The target is an aspartate/glutamate racemase family protein from Bacteroidota, possibly a single domain of it.

Target sequence: MKKIGLVGGMSWVSTMDYYKFINEGINEKLGGLHFGECIIYSLNFSDIQEKGWVNSYELLLHACESLKRSGADALVLPIFL

Starting nanobody, numbered sequentially along the chain: EVQLVESGGGLVQPGGSLRLSCAASGVTSGFLLTGWFRQAPGKGREFVATHFEFRGRGRTNYADSVKGRFTISRDNAGNSVYLQMNSLRAEDTAVYYCLFLYQDPDYPFLFYLYWGQGTQVTVSS

This is the structural model for those sequences.
Amino acid sequence: MKKIGLVGGMSWVSTMDYYKFINEGINEKLGGLHFGECIIYSLNFSDIQEKGWVNSYELLLHACESLKRSGADALVLPIFL
Amino acid sequence: EVQLVESGGGLVQPGGSLRLSCAASGVTSGFLLTGWFRQAPGKGREFVATHFEFRGRGRTNYADSVKGRFTISRDNAGNSVYLQMNSLRAEDTAVYYCLFLYQDPDYPFLFYLYWGQGTQVTVSS
Repeated sequence: MKKIGLVGGMSWVSTMDYYKFINEGINEKLGGLHFGECIIYSLNFSDIQEKGWVNSYELLLHACESLKRSGADALVLPIFL
Repeated sequence: EVQLVESGGGLVQPGGSLRLSCAASGVTSGFLLTGWFRQAPGKGREFVATHFEFRGRGRTNYADSVKGRFTISRDNAGNSVYLQMNSLRAEDTAVYYCLFLYQDPDYPFLFYLYWGQGTQVTVSS
């Protein structure tokens, strides 16, 4: 199982739901005590709200690069869920 | 396998023009973010131009230092991105990197970040 990078914080409550959904999905497929190895880069919602998603490319890139550097090869961007 | 191939760099006099190209192979369309960054000697990597697109809405953004002189574009097939650089100045001298935030063809919420290897642009008399 690849390590999953989740870009969150938009909001932190929704990020909790996505984290839950990801782990429930993995466990449904694999059973037992199988869950996802996951890193969450939680953005500050104020930064996103002020700029909007289209203008927040720098924050998105920074989060993605941080996750990739930490070994998360597959990146989940909740705005596409 | 995704590969990025950059081209178009070189030596040019102040006031001149160059067109950079970055071609992505091994992909289908679906990039959330495409763009160009640059790194001058002794400095960090700096934003130049990006195109961000989400749910049919897109925005092109430029660094203030290049606005009005540089234009980002891409071909109709979506696999290449270009940077047209006009009215070049000595301060534009840098290694230019393209980047793609590539959407997984089977899972639209999954993405992969790729950087090009860079192409040198030198603006000098």

All structures here were computed, as was every verdict on whether a replacement strengthened, weakened or preserved binding; nothing was measured.

## Design 1: Arg55Asn/Tyr112Leu

The first design replaced the binder's Arg55 in CDR2 with asparagine and Tyr112 in CDR3 with leucine. The starting nanobody had no reliable placement on the target, so neither old residue had known partners.

The pair was disfavored by the calculation, and the starting sequence remained the current lead. The variant could not be placed reliably either. It had given up a positive charge and an aromatic ring together, so the cost could not be assigned to one of them.

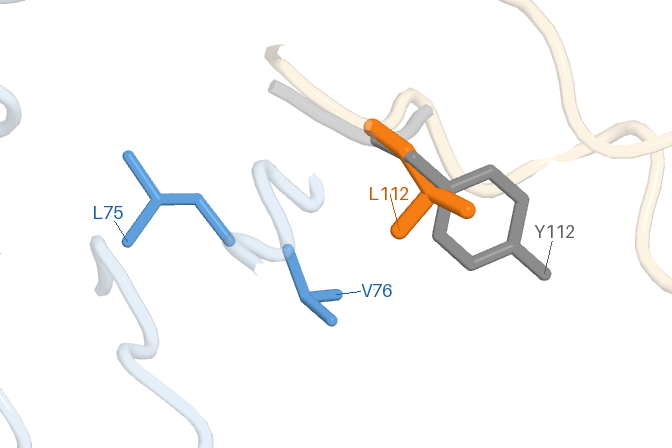
Tyr112Leu near target Leu75 and Val76, with the old binder laid onto the new pose, the old side chain gray, the new one orange and target residues blue. Throughout, dashed lines are the polar contacts of just the one model drawn; a bond that most other predictions lack is treated as absent in the text.

## Design 2: Gln103Met

Gln103 in the binder's CDR3, also without established contacts, became methionine. The modelled interface deteriorated, and the replacement was dropped. Trading a polar amide for a flexible hydrophobic side chain left the docking uncertain, with no contacts to explain the decline.

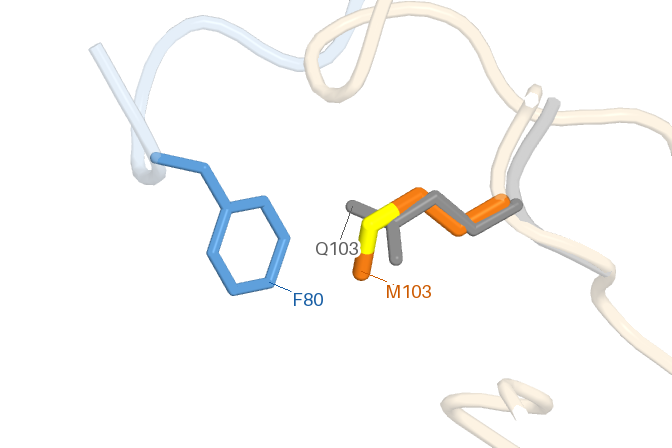
Gln103Met near target Phe80.

## Design 3: Leu33Tyr/Leu113Gly

Two binder leucines with no defined partners changed together, Leu33 in CDR1 to tyrosine and Leu113 in CDR3 to glycine. The calculation disfavored this design relative to the starting sequence, and again no trustworthy pose emerged. Either the added bulk at 33 or the missing side chain and looser backbone at 113 could have been responsible.

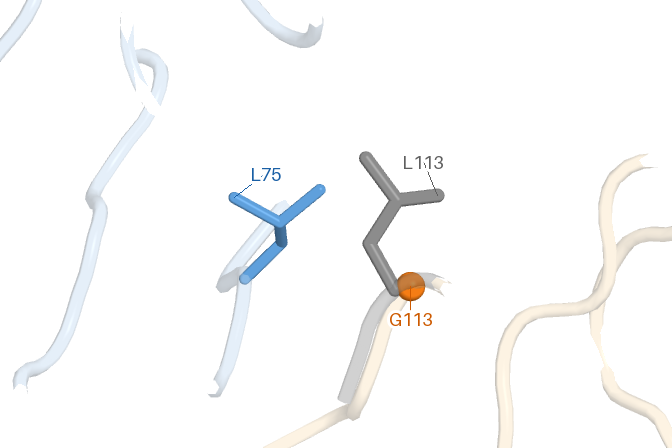
Leu113Gly near target Leu75, with the old binder laid onto the new pose.

## Design 4: Leu113Ser

The binder's Leu113, its contacts still unknown, was next changed alone, to serine. The modelled interface worsened and the binding mode stayed unresolved, so leucine was retained. As a single replacement, this suggested that a small polar side chain could not supply what leucine did, perhaps hydrophobic surface.

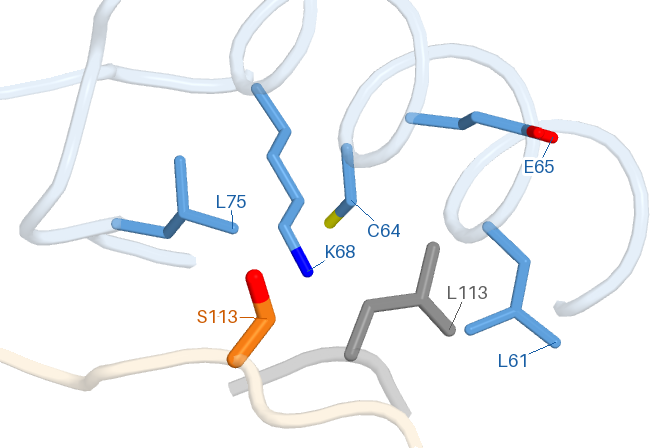
Leu113Ser with target Leu61, Cys64, Glu65, Lys68 and Leu75.

## Design 5: Leu33Met

Methionine took the place of the binder's Leu33, for which no contacts could yet be assigned. The calculation was essentially indifferent, and the current lead stayed as it was. An unbranched hydrophobic residue of similar size did nothing to settle where the nanobody sat.

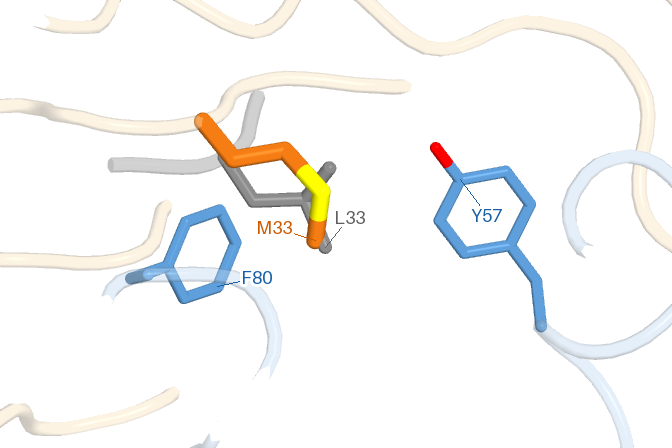
Leu33Met near target Tyr57 and Phe80, with the old binder laid onto the new pose.

## Design 6: Leu33Val/Leu110Ile

This design put valine at binder position 33 in CDR1 and isoleucine at 110 in CDR3. Both had been leucines without identifiable target partners.

The modelled interface improved, and the double variant became the current lead. For the first time there was a pose worth reading: Val33 grazed the target's helical Leu61, while Ile110 brushed Ala74 and Leu75 in a target loop. Both new residues branch at the beta carbon, which restricts the backbone and suits extended conformations. That may have mattered more than such light contacts, although neither replacement could be credited separately.

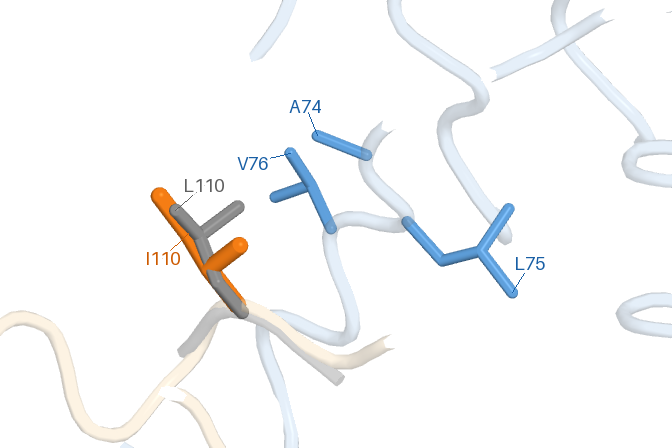
Leu110Ile beside target Ala74, Leu75 and Val76.

## Design 7: Leu113Ile

In the current lead, the binder's Leu113 lay against Glu65 and Lys68 on a target helix. It was replaced by its isomer, isoleucine.

This was strongly disfavored by the calculation and was discarded. The nanobody no longer had a dependable pose. Charged residues such as glutamate and lysine also offer aliphatic stems for packing, and leucine's shape probably suited them. With serine and isoleucine both faring worse, the position seemed to need hydrophobic bulk that branches away from the backbone.

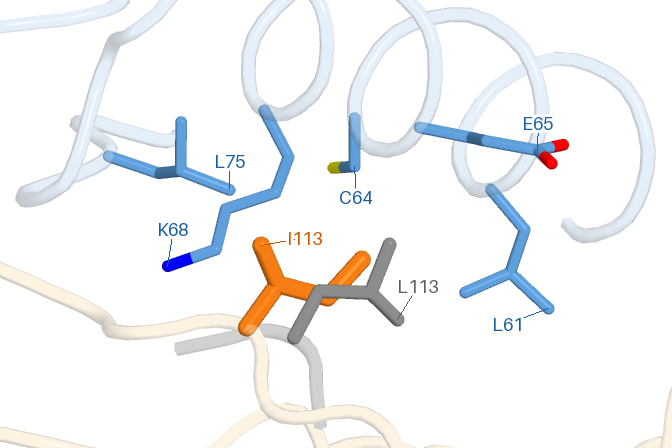
Leu113Ile with target Leu61, Cys64, Glu65, Lys68 and Leu75.

## Design 8: Phe54Tyr

Phe54 in the binder's CDR2 rested on target Phe80. The replacement, tyrosine, added a hydroxyl to the ring.

The modelled interface improved greatly, making this the current lead. Tyr54 kept the contact with Phe80 and also reached target Trp53, linking a loop residue with a helical one. Elsewhere, binder Val33 now packed properly against target Leu61. No hydrogen bond was evident for the hydroxyl, so the likely benefit was a better seating of the ring between target aromatics, perhaps with its polar tip toward solvent.

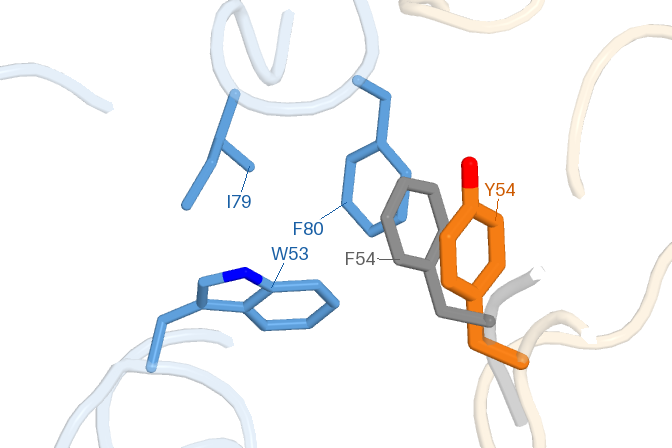
Phe54Tyr with target Trp53, Ile79 and Phe80.

## Design 9: Tyr102Ile

The binder's Tyr102, in CDR3, made no persistent contact with the target and was changed to isoleucine. Predicted binding was about the same, and the replacement was not carried forward. Ile102 also stayed clear of the target, which probably explained the tolerance. Binder Tyr112 picked up a contact with target Asp73, without a net benefit.

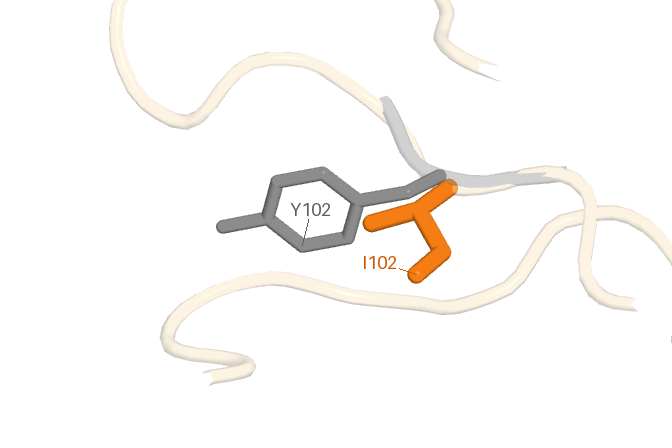
Tyr102Ile, with no target residue near enough to be drawn.

## Design 10: Gly30Asn

Gly30 in the binder's CDR1, likewise without a lasting target contact, became asparagine.

The calculation favored this design, and it took over as the current lead. Asn30 did not engage the target itself. Binder Tyr112 gained packing against target Asp73, but the same contact had appeared in design 9 with no improvement, so the contacts did not account for the result. Removing a glycine may have made CDR1 less flexible.

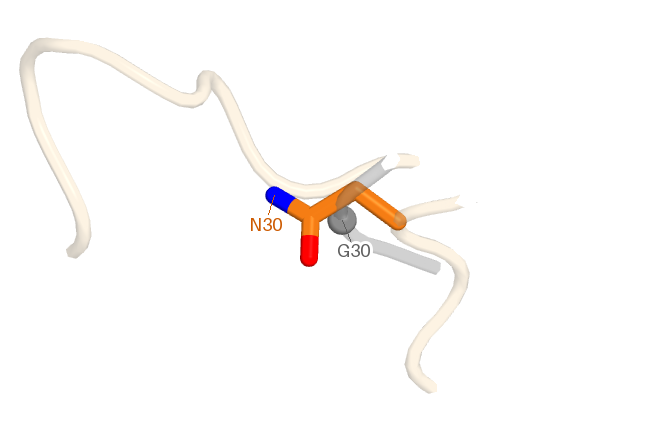
Gly30Asn, with no target residue within drawing range.

## Design 11: Phe111Tyr

The binder's Phe111, in CDR3, formed a main-chain hydrogen bond with the backbone of target Leu75 and set its ring against target Leu77 and Phe80. It was replaced by tyrosine.

The modelled interface deteriorated sharply and could no longer be placed with confidence, so phenylalanine stayed. The same chemical change had helped at position 54, but here the hydroxyl probably faced a hydrophobic patch with little room and no polar partner. Displacing the ring could in turn have disturbed the backbone pairing.

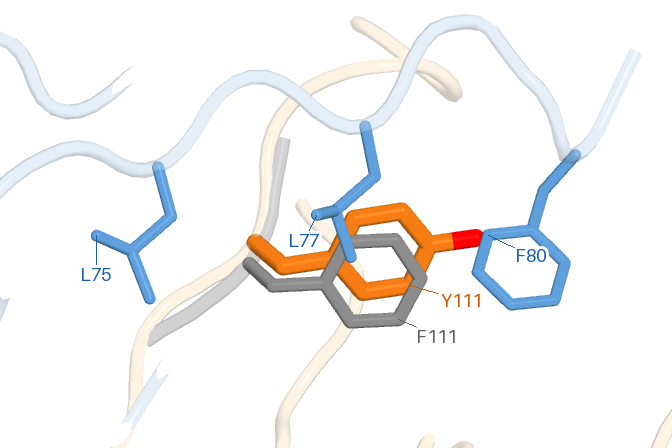
Phe111Tyr with target Leu75, Leu77 and Phe80.

## Design 12: Val33Leu/Tyr54Phe

Two binder positions were returned to their starting residues. In the current lead, Val33 packed against target Tyr57 and Leu61, and Tyr54 against target Trp53 and Phe80.

The calculation disfavored the reversion by a wide margin, and the current lead was kept. Leu33 held on to Leu61 only, and Phe54 had no stable partner. Binder Arg59 came off target Tyr57, and framework Asn61 lost its hydrogen bonds to target Tyr57 and Glu58. New packing of binder Phe47 on target Tyr57 and binder Leu113 on target Cys64 did not compensate. The nanobody appeared to have shifted along the helical face. Design 8 had already supported tyrosine at 54, but the share due to position 33 remained unknown.

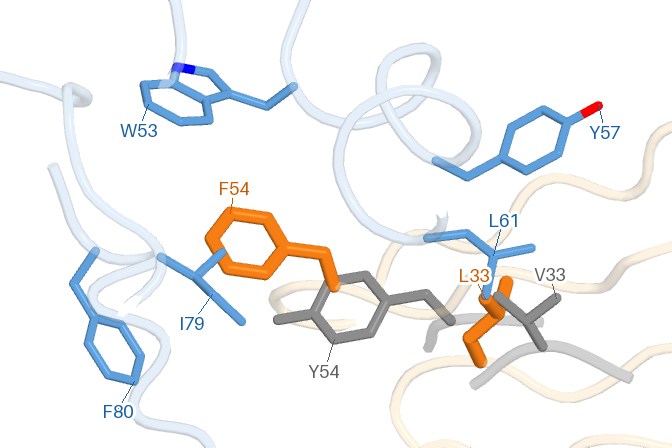
Val33Leu/Tyr54Phe with target Trp53, Tyr57, Leu61, Ile79 and Phe80.

## Design 13: Ser29Gly

Ser29 in the binder's CDR1 had no regular partner on the target and was trimmed to glycine. The modelled interface was effectively unchanged, and serine was retained. Gly29 made no steady contact either. Since glycine was tolerated here, any benefit from restraining CDR1 at position 30 was presumably local.

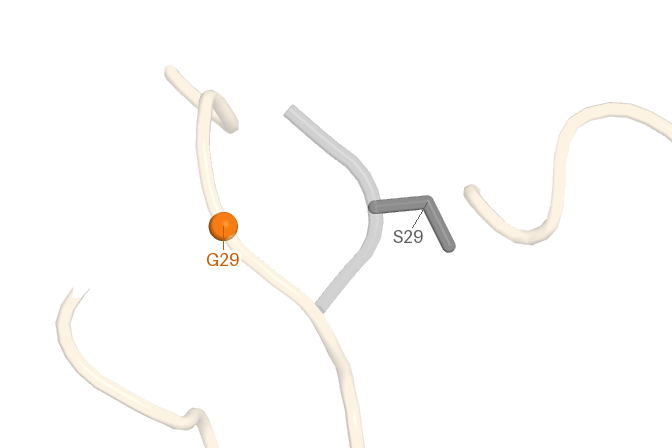
Ser29Gly, with the old binder laid onto the new pose and no target residue close enough to show.

## Design 14: Leu99Phe

Leu99, at the base of the binder's CDR3, packed against target Leu61. It was enlarged to phenylalanine.

A large deterioration of the modelled interface followed, and the design was set aside. Phe99 still touched Leu61, and new contacts formed from binder Val33, Leu101 and Ile110 to target Phe80, Leu77 and Ala74, respectively. However, target Tyr57 lost its packing with binder Val33 and its hydrogen bond with binder Thr50, and target Glu58 lost its bond with binder Asn61. The larger ring probably tilted the nanobody toward the target loop at the expense of the helix.

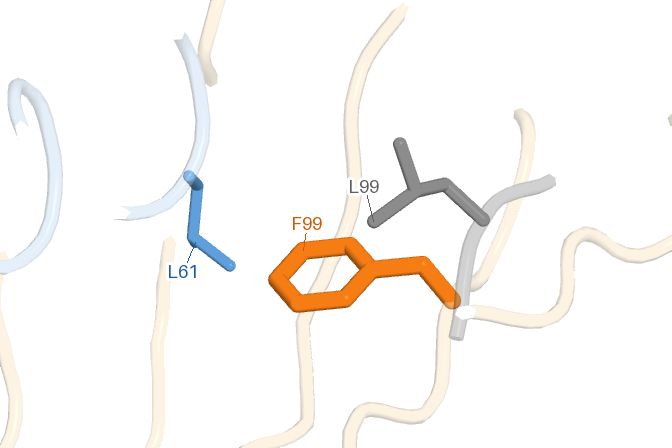
Leu99Phe against target Leu61.

## Design 15: Arg57Lys

Arg57 in the binder's CDR2 leaned on target Val54, and lysine was substituted, preserving the charge. The calculation rated the two about equally, so arginine stayed. Lys57 made no consistent target contact, suggesting that the packing on Val54 contributed little.

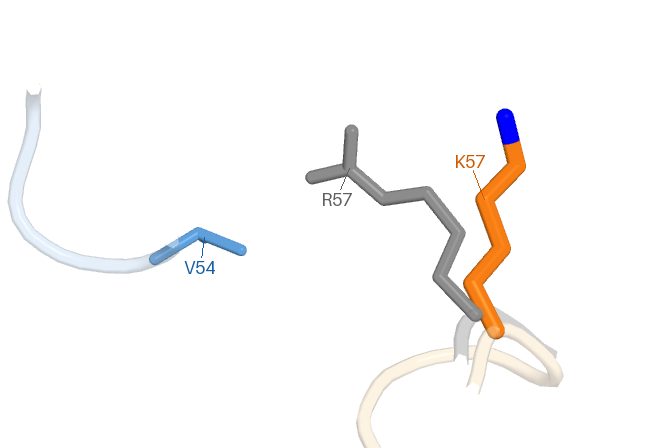
Arg57Lys near target Val54.

## Design 16: Ile110Arg

The binder's Ile110, in CDR3, touched target Ala74 and Leu75 only lightly. It was replaced by arginine.

The design was heavily disfavored by the calculation and was not adopted. No credible pose remained. Position 110 lies between binder Phe109 and Phe111, which both paired with the target backbone, so a long charged side chain may have unsettled that extended segment or sat poorly beside its nonpolar neighbors.

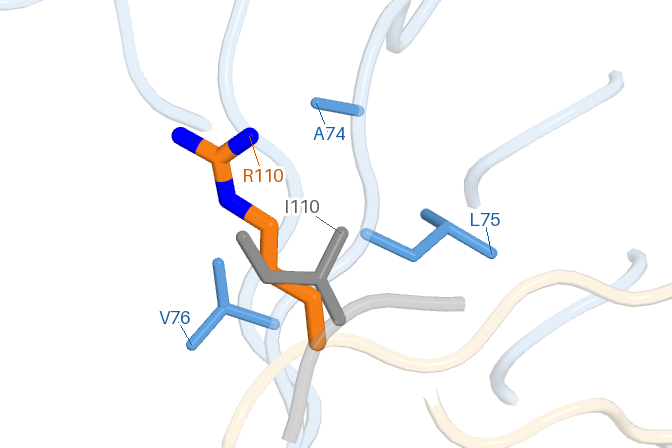
Ile110Arg beside target Ala74, Leu75 and Val76.

## The best design and what the target wants

The best overall was design 10, carrying Gly30Asn/Leu33Val/Phe54Tyr/Leu110Ile. The calculation favored it greatly over the start, although confidence in its interface was only moderate.

Final sequence: EVQLVESGGGLVQPGGSLRLSCAASGVTSNFLVTGWFRQAPGKGREFVATHFEYRGRGRTNYADSVKGRFTISRDNAGNSVYLQMNSLRAEDTAVYYCLFLYQDPDYPFIFYLYWGQGTQVTVSS

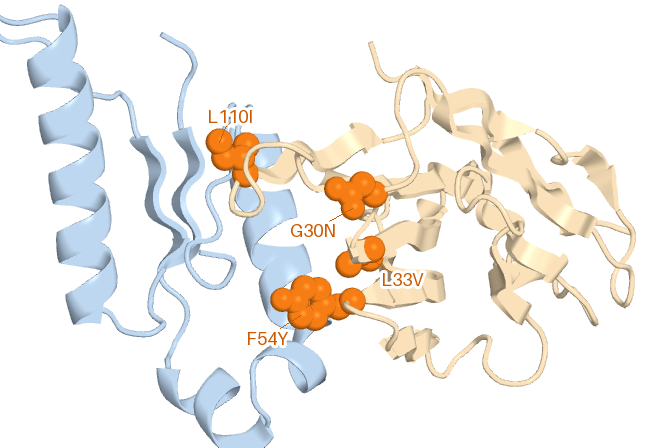
The whole final complex, with the target pale blue, the binder pale orange and side chains that differ from the start as orange spheres.

The predictions favor a binder that pairs an extended CDR3 with the target loop while covering the neighboring helical surface. Binder Phe109 and Phe111 made backbone hydrogen bonds to target Leu77 and Leu75, respectively, and both packed on target Phe80, as did binder Leu32. Binder Tyr112 covered target Asp73 and Ala74. This segment did best with phenylalanine at 111 and nonpolar isoleucine at 110.

On the helical side, the models favor aliphatic side chains of the right size and shape: binder Val33 and Leu99 on target Leu61, Leu101 on Cys64, and Leu113 on Glu65 and Lys68, with a backbone hydrogen bond to the latter. Aromatics suited target Trp53, which met binder Phe52 and Tyr54. Binder Thr50 and Asn61 hydrogen bonded to target Tyr57, Asn61 also to Glu58, and binder Arg59 to target Asn55. Several of these positions were never varied, so their roles rest on the pose alone. Val33 and Ile110 were introduced only as a pair.

The predictions argue against a hydroxyl on the ring at binder position 111, arginine at 110, aromatic bulk at 99, serine or isoleucine at 113, and reverting Tyr54 to phenylalanine. Positions 29, 57 and 102 tolerated the replacements tried, while Asn30 was favored without any steady contact of its own.